# Design review: a nanobody against a YgiT-type zinc finger protein

The site on this YgiT-type zinc finger domain-containing protein from Cyanophyceae poses a mixed chemical problem. A binder must satisfy the exposed backbone of a strand, cover nonpolar side chains and accommodate the charged and polar groups around them. All structures and outcomes here are computed, not measured.

Target sequence: MKNQKCPTCQGELETKQIEKMLKGGNNTAVIHVEAEVCSKCGEKLYKPDVVSQFTQIRAKLRNQQTEDFQVIGQSFRISV

Starting nanobody: QVQLQESGGGLVQPGGSLRLSCSASGSTSSIVILGWYRQALGKQRELVANIKSSGYTYYIDSVKGRFTISRDNAKNMVYLQMNSLKPEDTAVYFCNAVARLAPGSSEYAIYWGQGTQVTVSS

Predicted complex (target, then binder):
């Protein structure tokens, strides 16, 4: 949104691709998404379709519906 | 998620008044800013006014003294009272909401209404 100012500080927004980590159940996914990022305060703004995508991905993670996702590594629990 | 619905647009003569309303529904407790933008034909969408949950209001210079933004938290409504309307105020007016993704987060979602036409003809 080219003419949107940062709602918090009125700074300029820059359109960027950012890396977003999403969790659901015991699963974690990483996705690259478009966001407006404030050049002054660093806050991130998302369009509603991106937020809906986050919700859908979290639900897939919770339900172990990850056959379309590429495995990129492992996470471990460490007993203390 | 937040849904926004505008109303109150129409045709008015120069010098006239209109009051725009926007109803917010859904996860409204996460909303930190409500506002109005407008887009005239062939132009980019521009901020008109907004109001923070703190009560702080902001107006662009071209509408100061003529437009008043207000909100009714009990009804989840935001209003734009537009007085002394000019032909250059002709545009589609969009309600806008900024909602925090989680408490304390530096991440937000931006929601838009479908828009309501305001035409000031002379």
């Amino acid at each position: 949104m080219k003419n949107q100012k940062c709602p918090t500080c009125q700074g300029e927004l820059e359109t960027k691709q950012i890396e977003k980590m999403l969790k659901g159940g015991n699963n974690t996914a990483v996705i690259h998404v478009e966001a407006e990022v404030c050049s002054k305060c660093g806050e991130k703004l998302y369009k509603p379709d991106v937020v809906s995508q986050f919700t859908q991905i979290r639900a897939k993670l919770r339900n172990q519906q990850t056959e379309d996702f590429q495995v990129i590594g492992q996470s471990f629990r460490i007993s203390v | 998620q937040v849904q926004l619905q505008e109303s109150g647009g129409g045709l008015v003569q120069p010098g006239g008044s209109l009051r725009l309303s926007c109803s917010a529904s859904g996860s409204t407790s996460s909303i930190v800013i409500l506002g109005w933008y407008r887009q005239a034909l062939g132009k980019q969408r521009e901020l008109v006014a907004n109001i923070k949950s703190s009560g702080y209001t902001y107006y662009i210079d071209s509408v100061k003294g003529r437009f008043t933004i207000s909100r009714d938290n009990a009804k989840n409504m935001v209003y734009l009272q537009m007085n002394s309307l000019k032909p250059e105020d002709t545009a589609v007016y969009f309600c806008n909401a900024v909602a925090r993704l989680a408490p304390g987060s530096s991440e937000y979602a931006i929601y838009w209404g479908q828009g309501t036409q305001v035409t000031v003809s002379s």

Numbering is sequential along each chain, not by antibody convention. At the start, binder Ser106, Tyr108 and Ile110 in CDR3 pair backbone to backbone with target Lys44 and Tyr46. Binder Ile33 and Val98 rest against target Pro7, while the framework meets target Asn3 and Gln4. Each trial edits the parent, meaning the best design so far.

## Trial 1: Leu34 to Met

With Leu34 to Met, the binder is expected to bind about as tightly. Neither side chain at this CDR1 position makes steady contact with the target, and Leu34 stays.

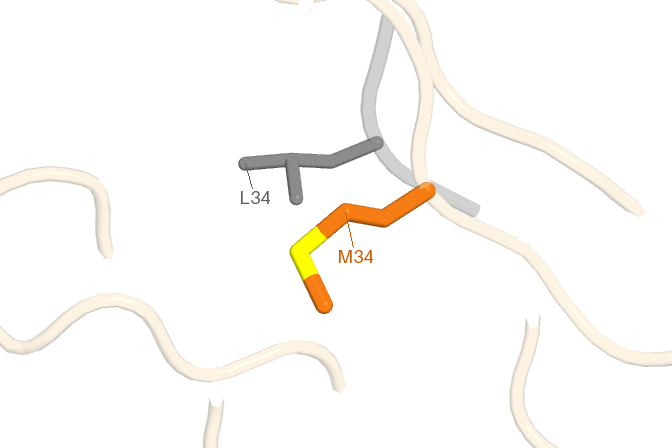
Leu34 to Met, with no target residue near enough to draw; close-ups show old side chains in gray, new ones in orange and target residues in blue. In every panel, a dashed line is a polar contact in that particular model; the text counts only contacts that most of the models share.

## Trial 2: Ile110 to Val

Ile110 to Val improves predicted engagement and is carried forward. Valine keeps the contact with target Leu45 and the backbone hydrogen bond to target Tyr46, but gives up target Metl. The smaller side chain may fit better beside the paired strands, though the contacts alone do not explain the gain.

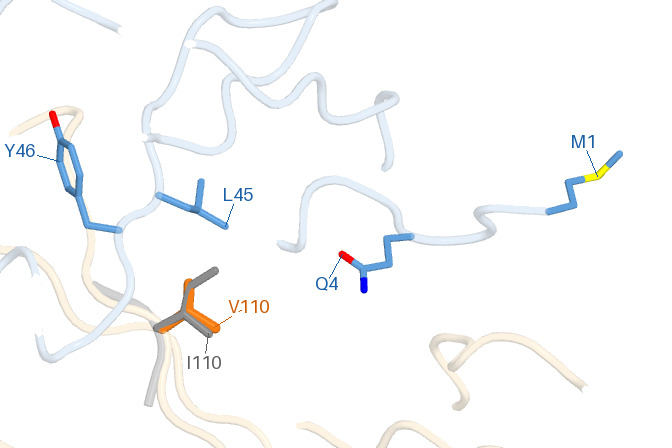
Ile110 to Val, with target Met1, Gln4, Leu45 and Tyr46.

## Trial 3: Val110 to Glu

For Val110 to Glu, binding is expected to fall. The contacts with target Leu45 and Tyr46 persist, so the likely cost is taking a carboxylate partly out of water to lie against leucine. Val110 stays.

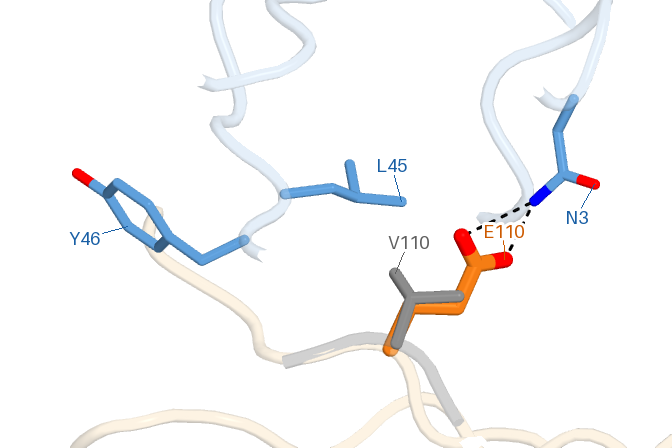
Val110 to Glu, with target Asn3, Leu45 and Tyr46.

## Trial 4: Ile33 to Met, Glu107 to Tyr, Ala109 to Ser

With Ile33 to Met, Glu107 to Tyr and Ala109 to Ser, the binder is predicted to fall far below the parent. No reliable binding arrangement emerges. In the parent, Ile33 meets target Pro7, Glu107 forms a salt bridge with target Lys20, and Ala109 grazes target Tyr46 and Val51. No single edit can be blamed, and none is kept.

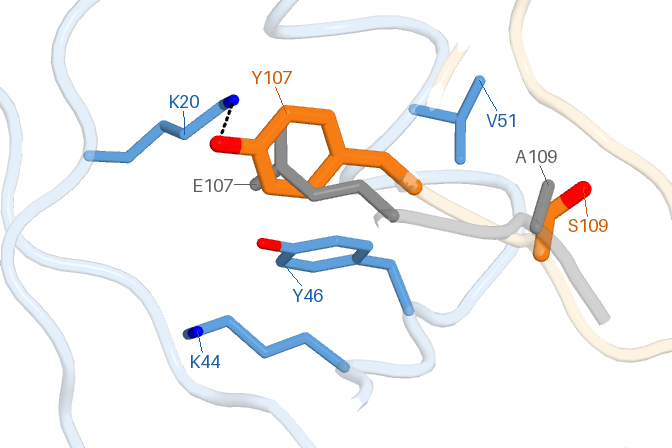
Glu107 to Tyr and Ala109 to Ser, with target Lys20, Lys44, Tyr46 and Val51.

## Trial 5: Ile33 to Lys

The Ile33 to Lys variant is predicted to bind more weakly. This CDR1 position leaves target Pro7 and only brushes target Lys5, probably trading nonpolar burial for a nearby like charge. New contacts elsewhere, including a hydrogen bond from binder Tyr108 to target Thr8, do not compensate, and the edit is dropped.

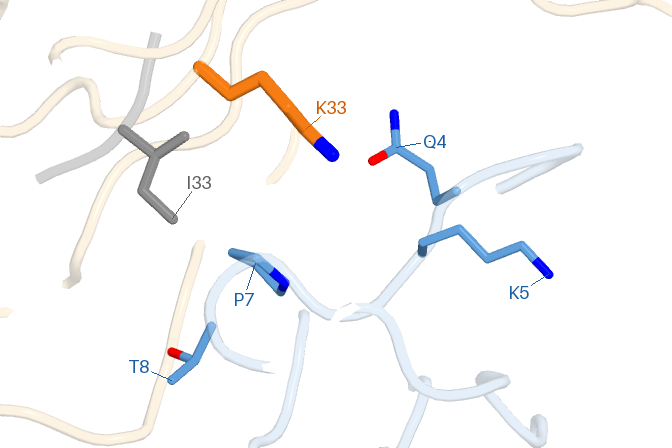
Ile33 to Lys, with target Gln4, Lys5, Pro7 and Thr8.

## Trial 6: Glu107 to Trp

Glu107 to Trp leaves a far weaker predicted binder that cannot be placed with confidence. Glutamate pairs with target Lys20 and both hydrogen-bonds to and lies against target Tyr46. A bulky, neutral indole cannot supply the salt bridge, which may account for the loss. Glu107 stays.

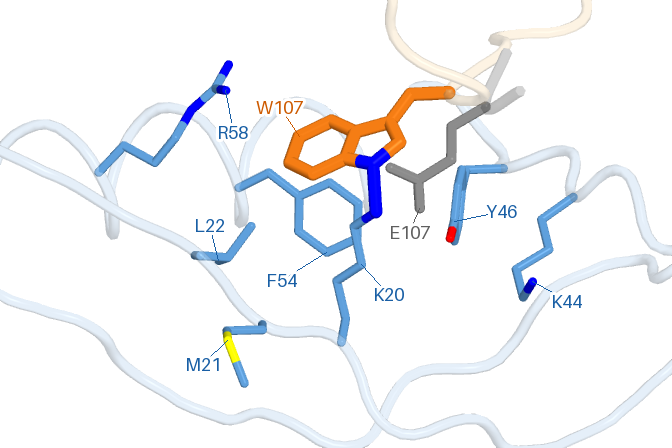
Glu107 to Trp, with target residues including Lys20, Lys44, Tyr46 and Phe54.

## Trial 7: Val110 to Leu

With Val110 to Leu, the binder is expected to bind less tightly. Leucine keeps the contacts with target Leu45 and Tyr46, but binder Tyr108 loses its contact with that same Leu45. The longer side chain may crowd its neighbor, and it lacks the beta-branching that suits a strand. Val110 stays.

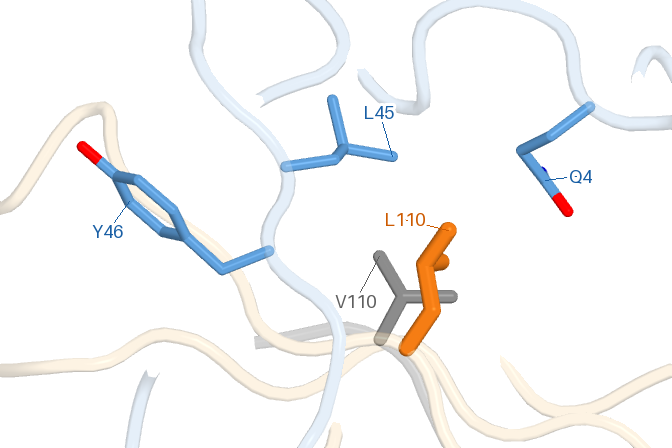
Val110 to Leu, with target Gln4, Leu45 and Tyr46.

## Trial 8: Ala109 to Glu

Ala109 to Glu improves computed engagement and joins the parent. Alanine only skims target Tyr46 and Val51, whereas glutamate lies against target Pro48 and Val51. No salt bridge appears, so its methylene groups may cover this helical patch while the charge stays in water. Binder Asn50 also gains a hydrogen bond to target Gln10.

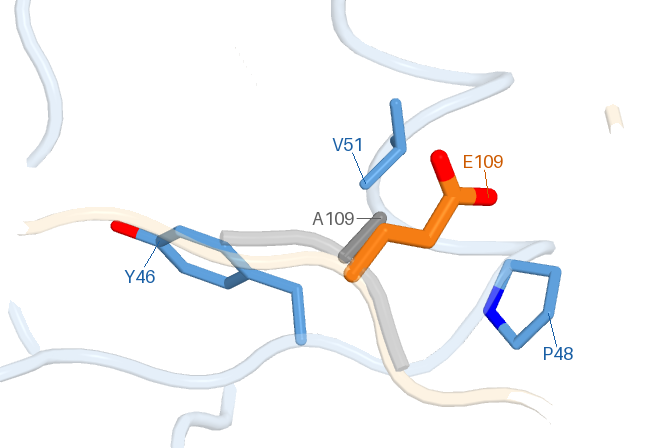
Ala109 to Glu, with target Tyr46, Pro48 and Val51.

## Trial 9: Ile33 to Val, Asn50 to Asp, Tyr108 to Trp

For Ile33 to Val, Asn50 to Asp and Tyr108 to Trp together, binding is expected to rise, and all are carried forward. Val33 still meets target Pro7, and Asp50 in CDR2 still hydrogen-bonds to target Gln10. Trp108 keeps the backbone pairing, the contacts with target Pro7 and Leu45, and the hydrogen bond to target Glu43, though it no longer rests against that glutamate. Binder Gln44 gains a hydrogen bond to target Asn3. The credit cannot be divided among the edits.

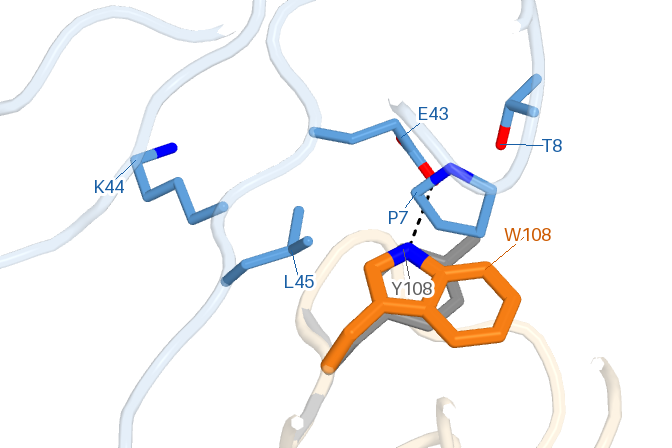
Tyr108 to Trp, with target Pro7, Thr8, Glu43, Lys44 and Leu45.

## Trial 10: Tyr58 to Trp

With Tyr58 to Trp in CDR2, the binder roughly matches the parent in prediction. A glancing approach to target Gln10 becomes close contact and a hydrogen bond, yet these bring no evident benefit. Tyr58 stays.

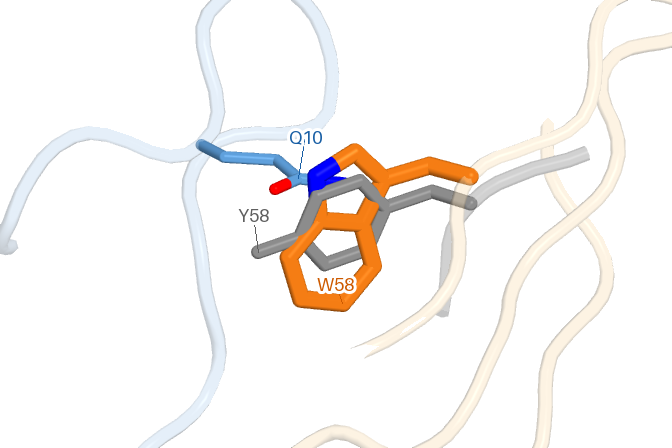
Tyr58 to Trp, with target Gln10.

## Trial 11: Trp108 to Thr

The Trp108 to Thr variant is predicted to bind far more weakly. Backbone pairing survives, but the side chain loses target Pro7, Leu45 and Glu43. A new salt bridge from binder Arg100 to target Glu43 does not make up for it. A large ring seems necessary to span the target's loop and strand, and Trp108 stays.

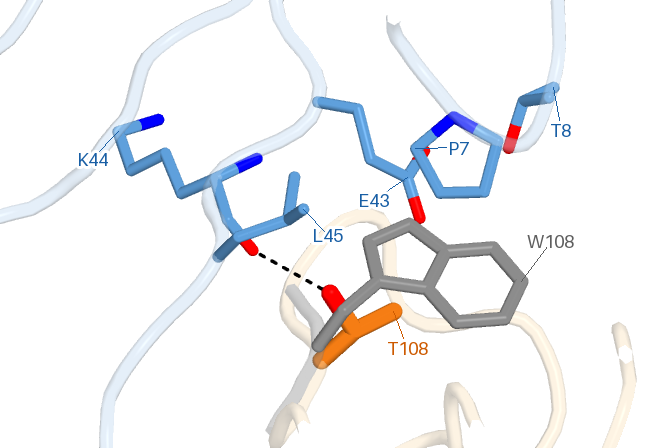
Trp108 to Thr, with target Pro7, Thr8, Glu43, Lys44 and Leu45.

## Trial 12: Val33 to Ile, Tyr58 to Asp, Glu107 to Asn

Val33 to Ile, Tyr58 to Asp and Glu107 to Asn leave a far weaker predicted binder, and are dropped. Ile33 keeps target Pro7, while Asp58 gains a hydrogen bond to target Gln10 and binder Asp50 loses its own. Asn107 retains target Tyr46 but replaces the salt bridge to target Lys20 with a hydrogen bond. The lost charge pairing is a plausible cause, though it is not isolated.

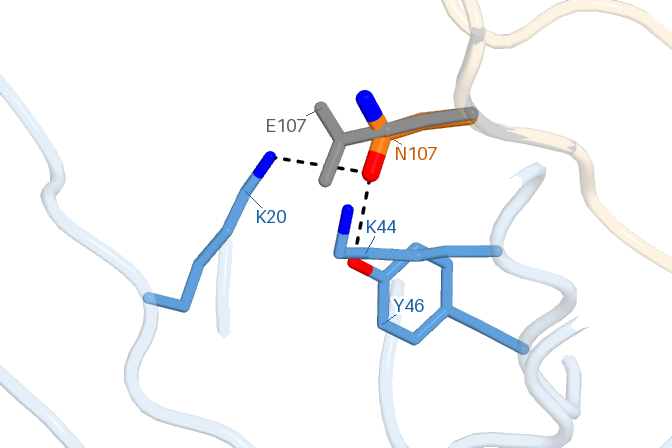
Glu107 to Asn, with target Lys20, Lys44 and Tyr46.

## Trial 13: Glu107 to Arg

With Glu107 to Arg, the binder is expected to bind far less tightly. No dependable complex is modelled. Arginine would put a positive charge where glutamate pairs with target Lys20, presumably turning attraction into repulsion. Glu107 stays.

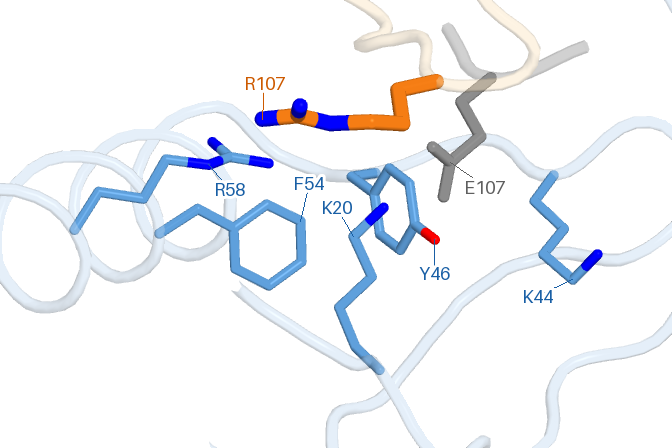
Glu107 to Arg laid onto the parent's pose, with target Lys20, Lys44, Tyr46, Phe54 and Arg58.

## Trial 14: Val110 to Gln

Val110 to Gln reduces predicted engagement and is not kept. Glutamine hydrogen-bonds to target Gln4 but leaves target Leu45. The framework also exchanges its hydrogen bonds to target Asn3 and Lys5 for contacts with target Met1 and Lys2. A polar bond appears to be a poor substitute for valine's compact nonpolar fit.

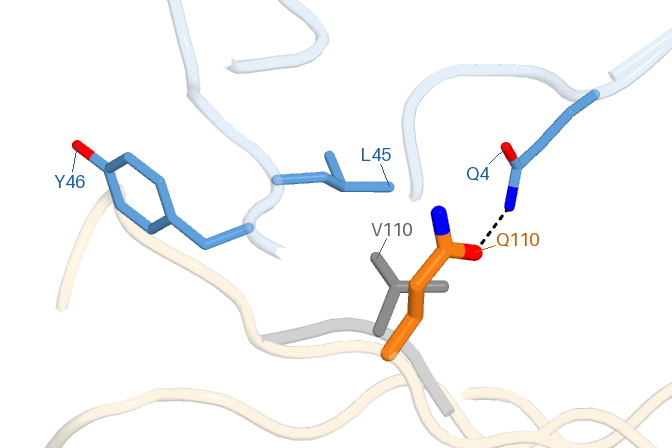
Val110 to Gln, with target Gln4, Leu45 and Tyr46.

## Trial 15: Lys52 to Phe, Glu107 to Thr, Tyr111 to Phe

For Lys52 to Phe, Glu107 to Thr and Tyr111 to Phe, binding is expected to fall sharply. Phe52 in CDR2 settles against target Pro7 and Gln10, and Phe111 keeps target Pro48. Thr107 still touches target Tyr46 but loses the hydrogen bond to it and the salt bridge to target Lys20. That loss is the likeliest cause, although the edits are combined and framework contacts also shift. The parent stands.

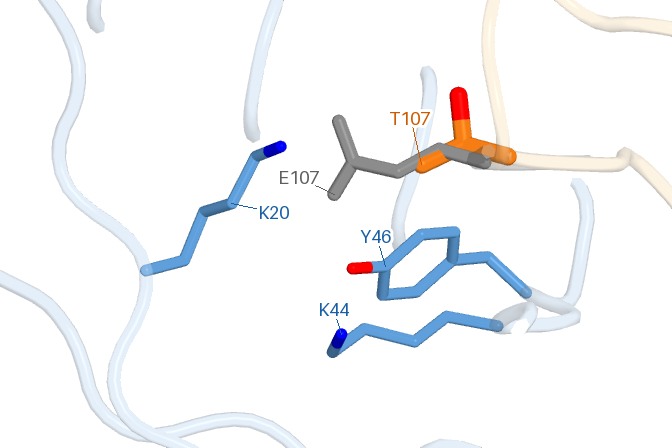
Glu107 to Thr, with target Lys20, Lys44 and Tyr46.

## Trial 16: Ser105 to Thr

With Ser105 to Thr, the binder is predicted to be about level with the parent. Serine scarcely reaches target Glu43 and threonine has no lasting contact, suggesting that this CDR3 side chain contributes little. Ser105 stays.

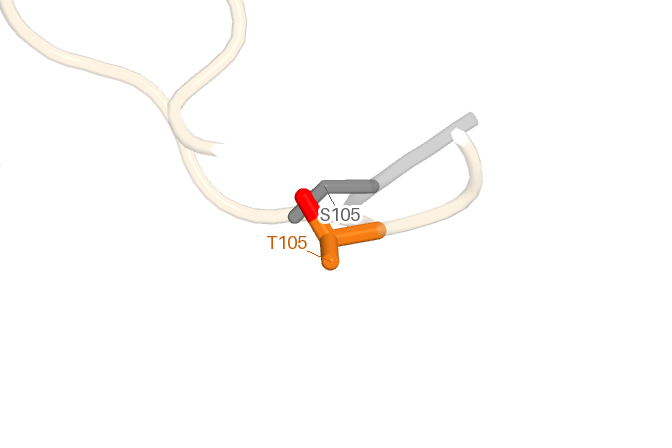
Ser105 to Thr, with no target residue near enough to draw.

## Trial 17: Asn96 to Tyr

The Asn96 to Tyr variant is predicted to bind far more weakly. This position at the base of CDR3 loses its hydrogen bond to target Gln4, as does binder Tyr37, and binder Asp50 loses target Gln10. The ring probably disrupts a polar network that a small amide fits. Asn96 stays.

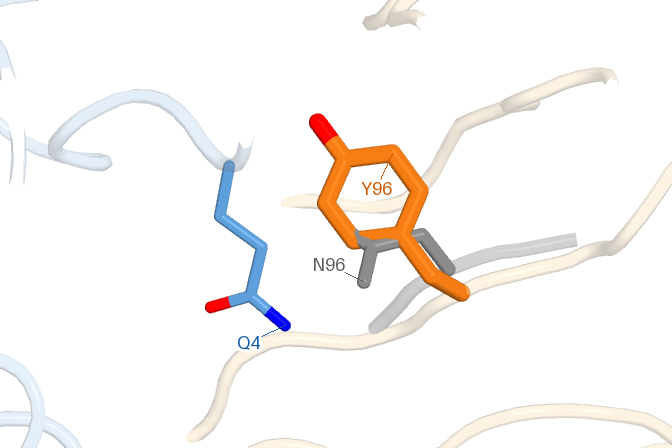
Asn96 to Tyr, with target Gln4.

## Trial 18: Lys52 to Leu, Tyr58 to Leu, Glu109 to Val

Lys52 to Leu, Tyr58 to Leu and Glu109 to Val leave a weaker predicted binder, and are dropped. Leu52 loses lysine's faint contact with target Pro7 and Thr8, Leu58 still grazes target Gln10, and Val109 still covers target Pro48 and Val51. Framework contacts with target Asn3 and Lys5 are lost, which may matter but cannot be traced to one edit.

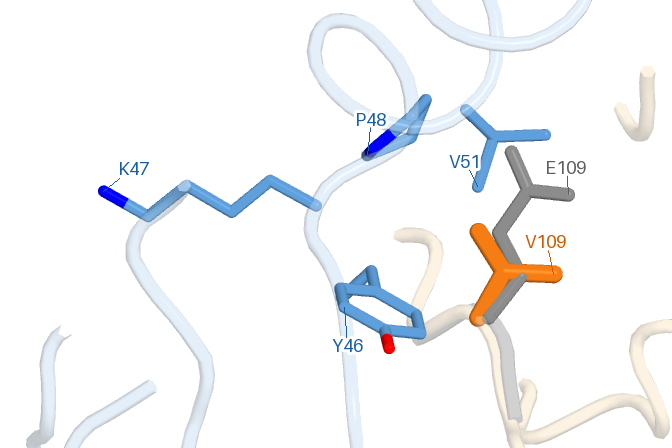
Glu109 to Val, with target Tyr46, Lys47, Pro48 and Val51.

## Trial 19: Glu107 to Pro

With Glu107 to Pro, the binder is expected to bind far less tightly. Its placement becomes uncertain. Proline removes the charge facing target Lys20 and may also distort the paired CDR3 backbone. Glu107 stays.

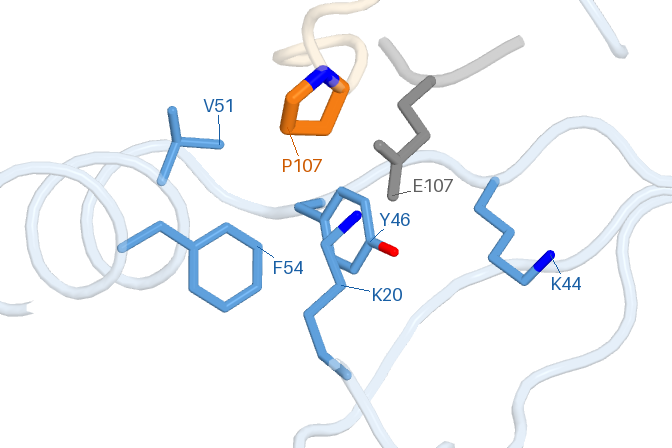
Glu107 to Pro, with target Lys20, Lys44, Tyr46, Val51 and Phe54.

## The final design and what the target favors

The best design comes from trial 9 and is predicted to bind far better than the start, with a confidently modelled interface. It carries Ile33 to Val, Asn50 to Asp, Tyr108 to Trp, Ala109 to Glu and Ile110 to Val.

Final nanobody: QVQLQESGGGLVQPGGSLRLSCSASGSTSSIVVLGWYRQALGKQRELVADIKSSGYTYYIDSVKGRFTISRDNAKNMVYLQMNSLKPEDTAVYFCNAVARLAPGSSEWEVYWGQGTQVTVSS

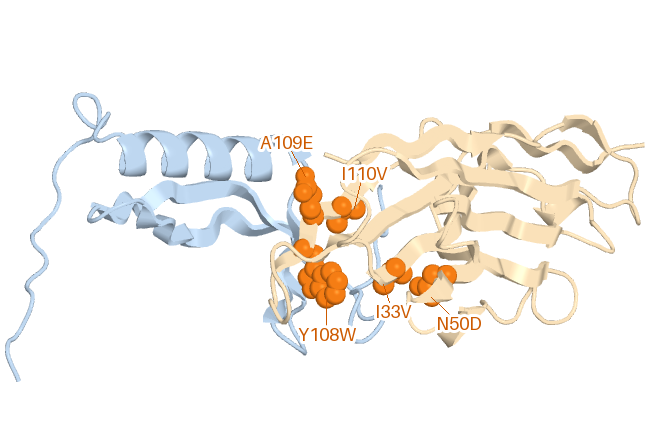
The final complex, with the target in pale blue, the binder in pale orange and side chains that differ from the start as orange spheres.

The predictions favor a CDR3 that pairs with the backbone of target Lys44 and Tyr46. Along it, they favor glutamate at 107 facing target Lys20, a large aromatic at 108 across target Pro7 and Leu45, glutamate over alanine at 109 against target Pro48 and Val51, and compact valine at 110. Around that core, they favor a branched nonpolar residue at binder position 33 against target Pro7, and a small amide at 96 for target Gln4.

They argue most strongly against replacing binder Glu107, shrinking Trp108 or putting a bulky ring at 96, and also against lysine at 33 and longer or polar side chains at 110. Conservative edits at binder positions 34, 58 and 105 make little predicted difference.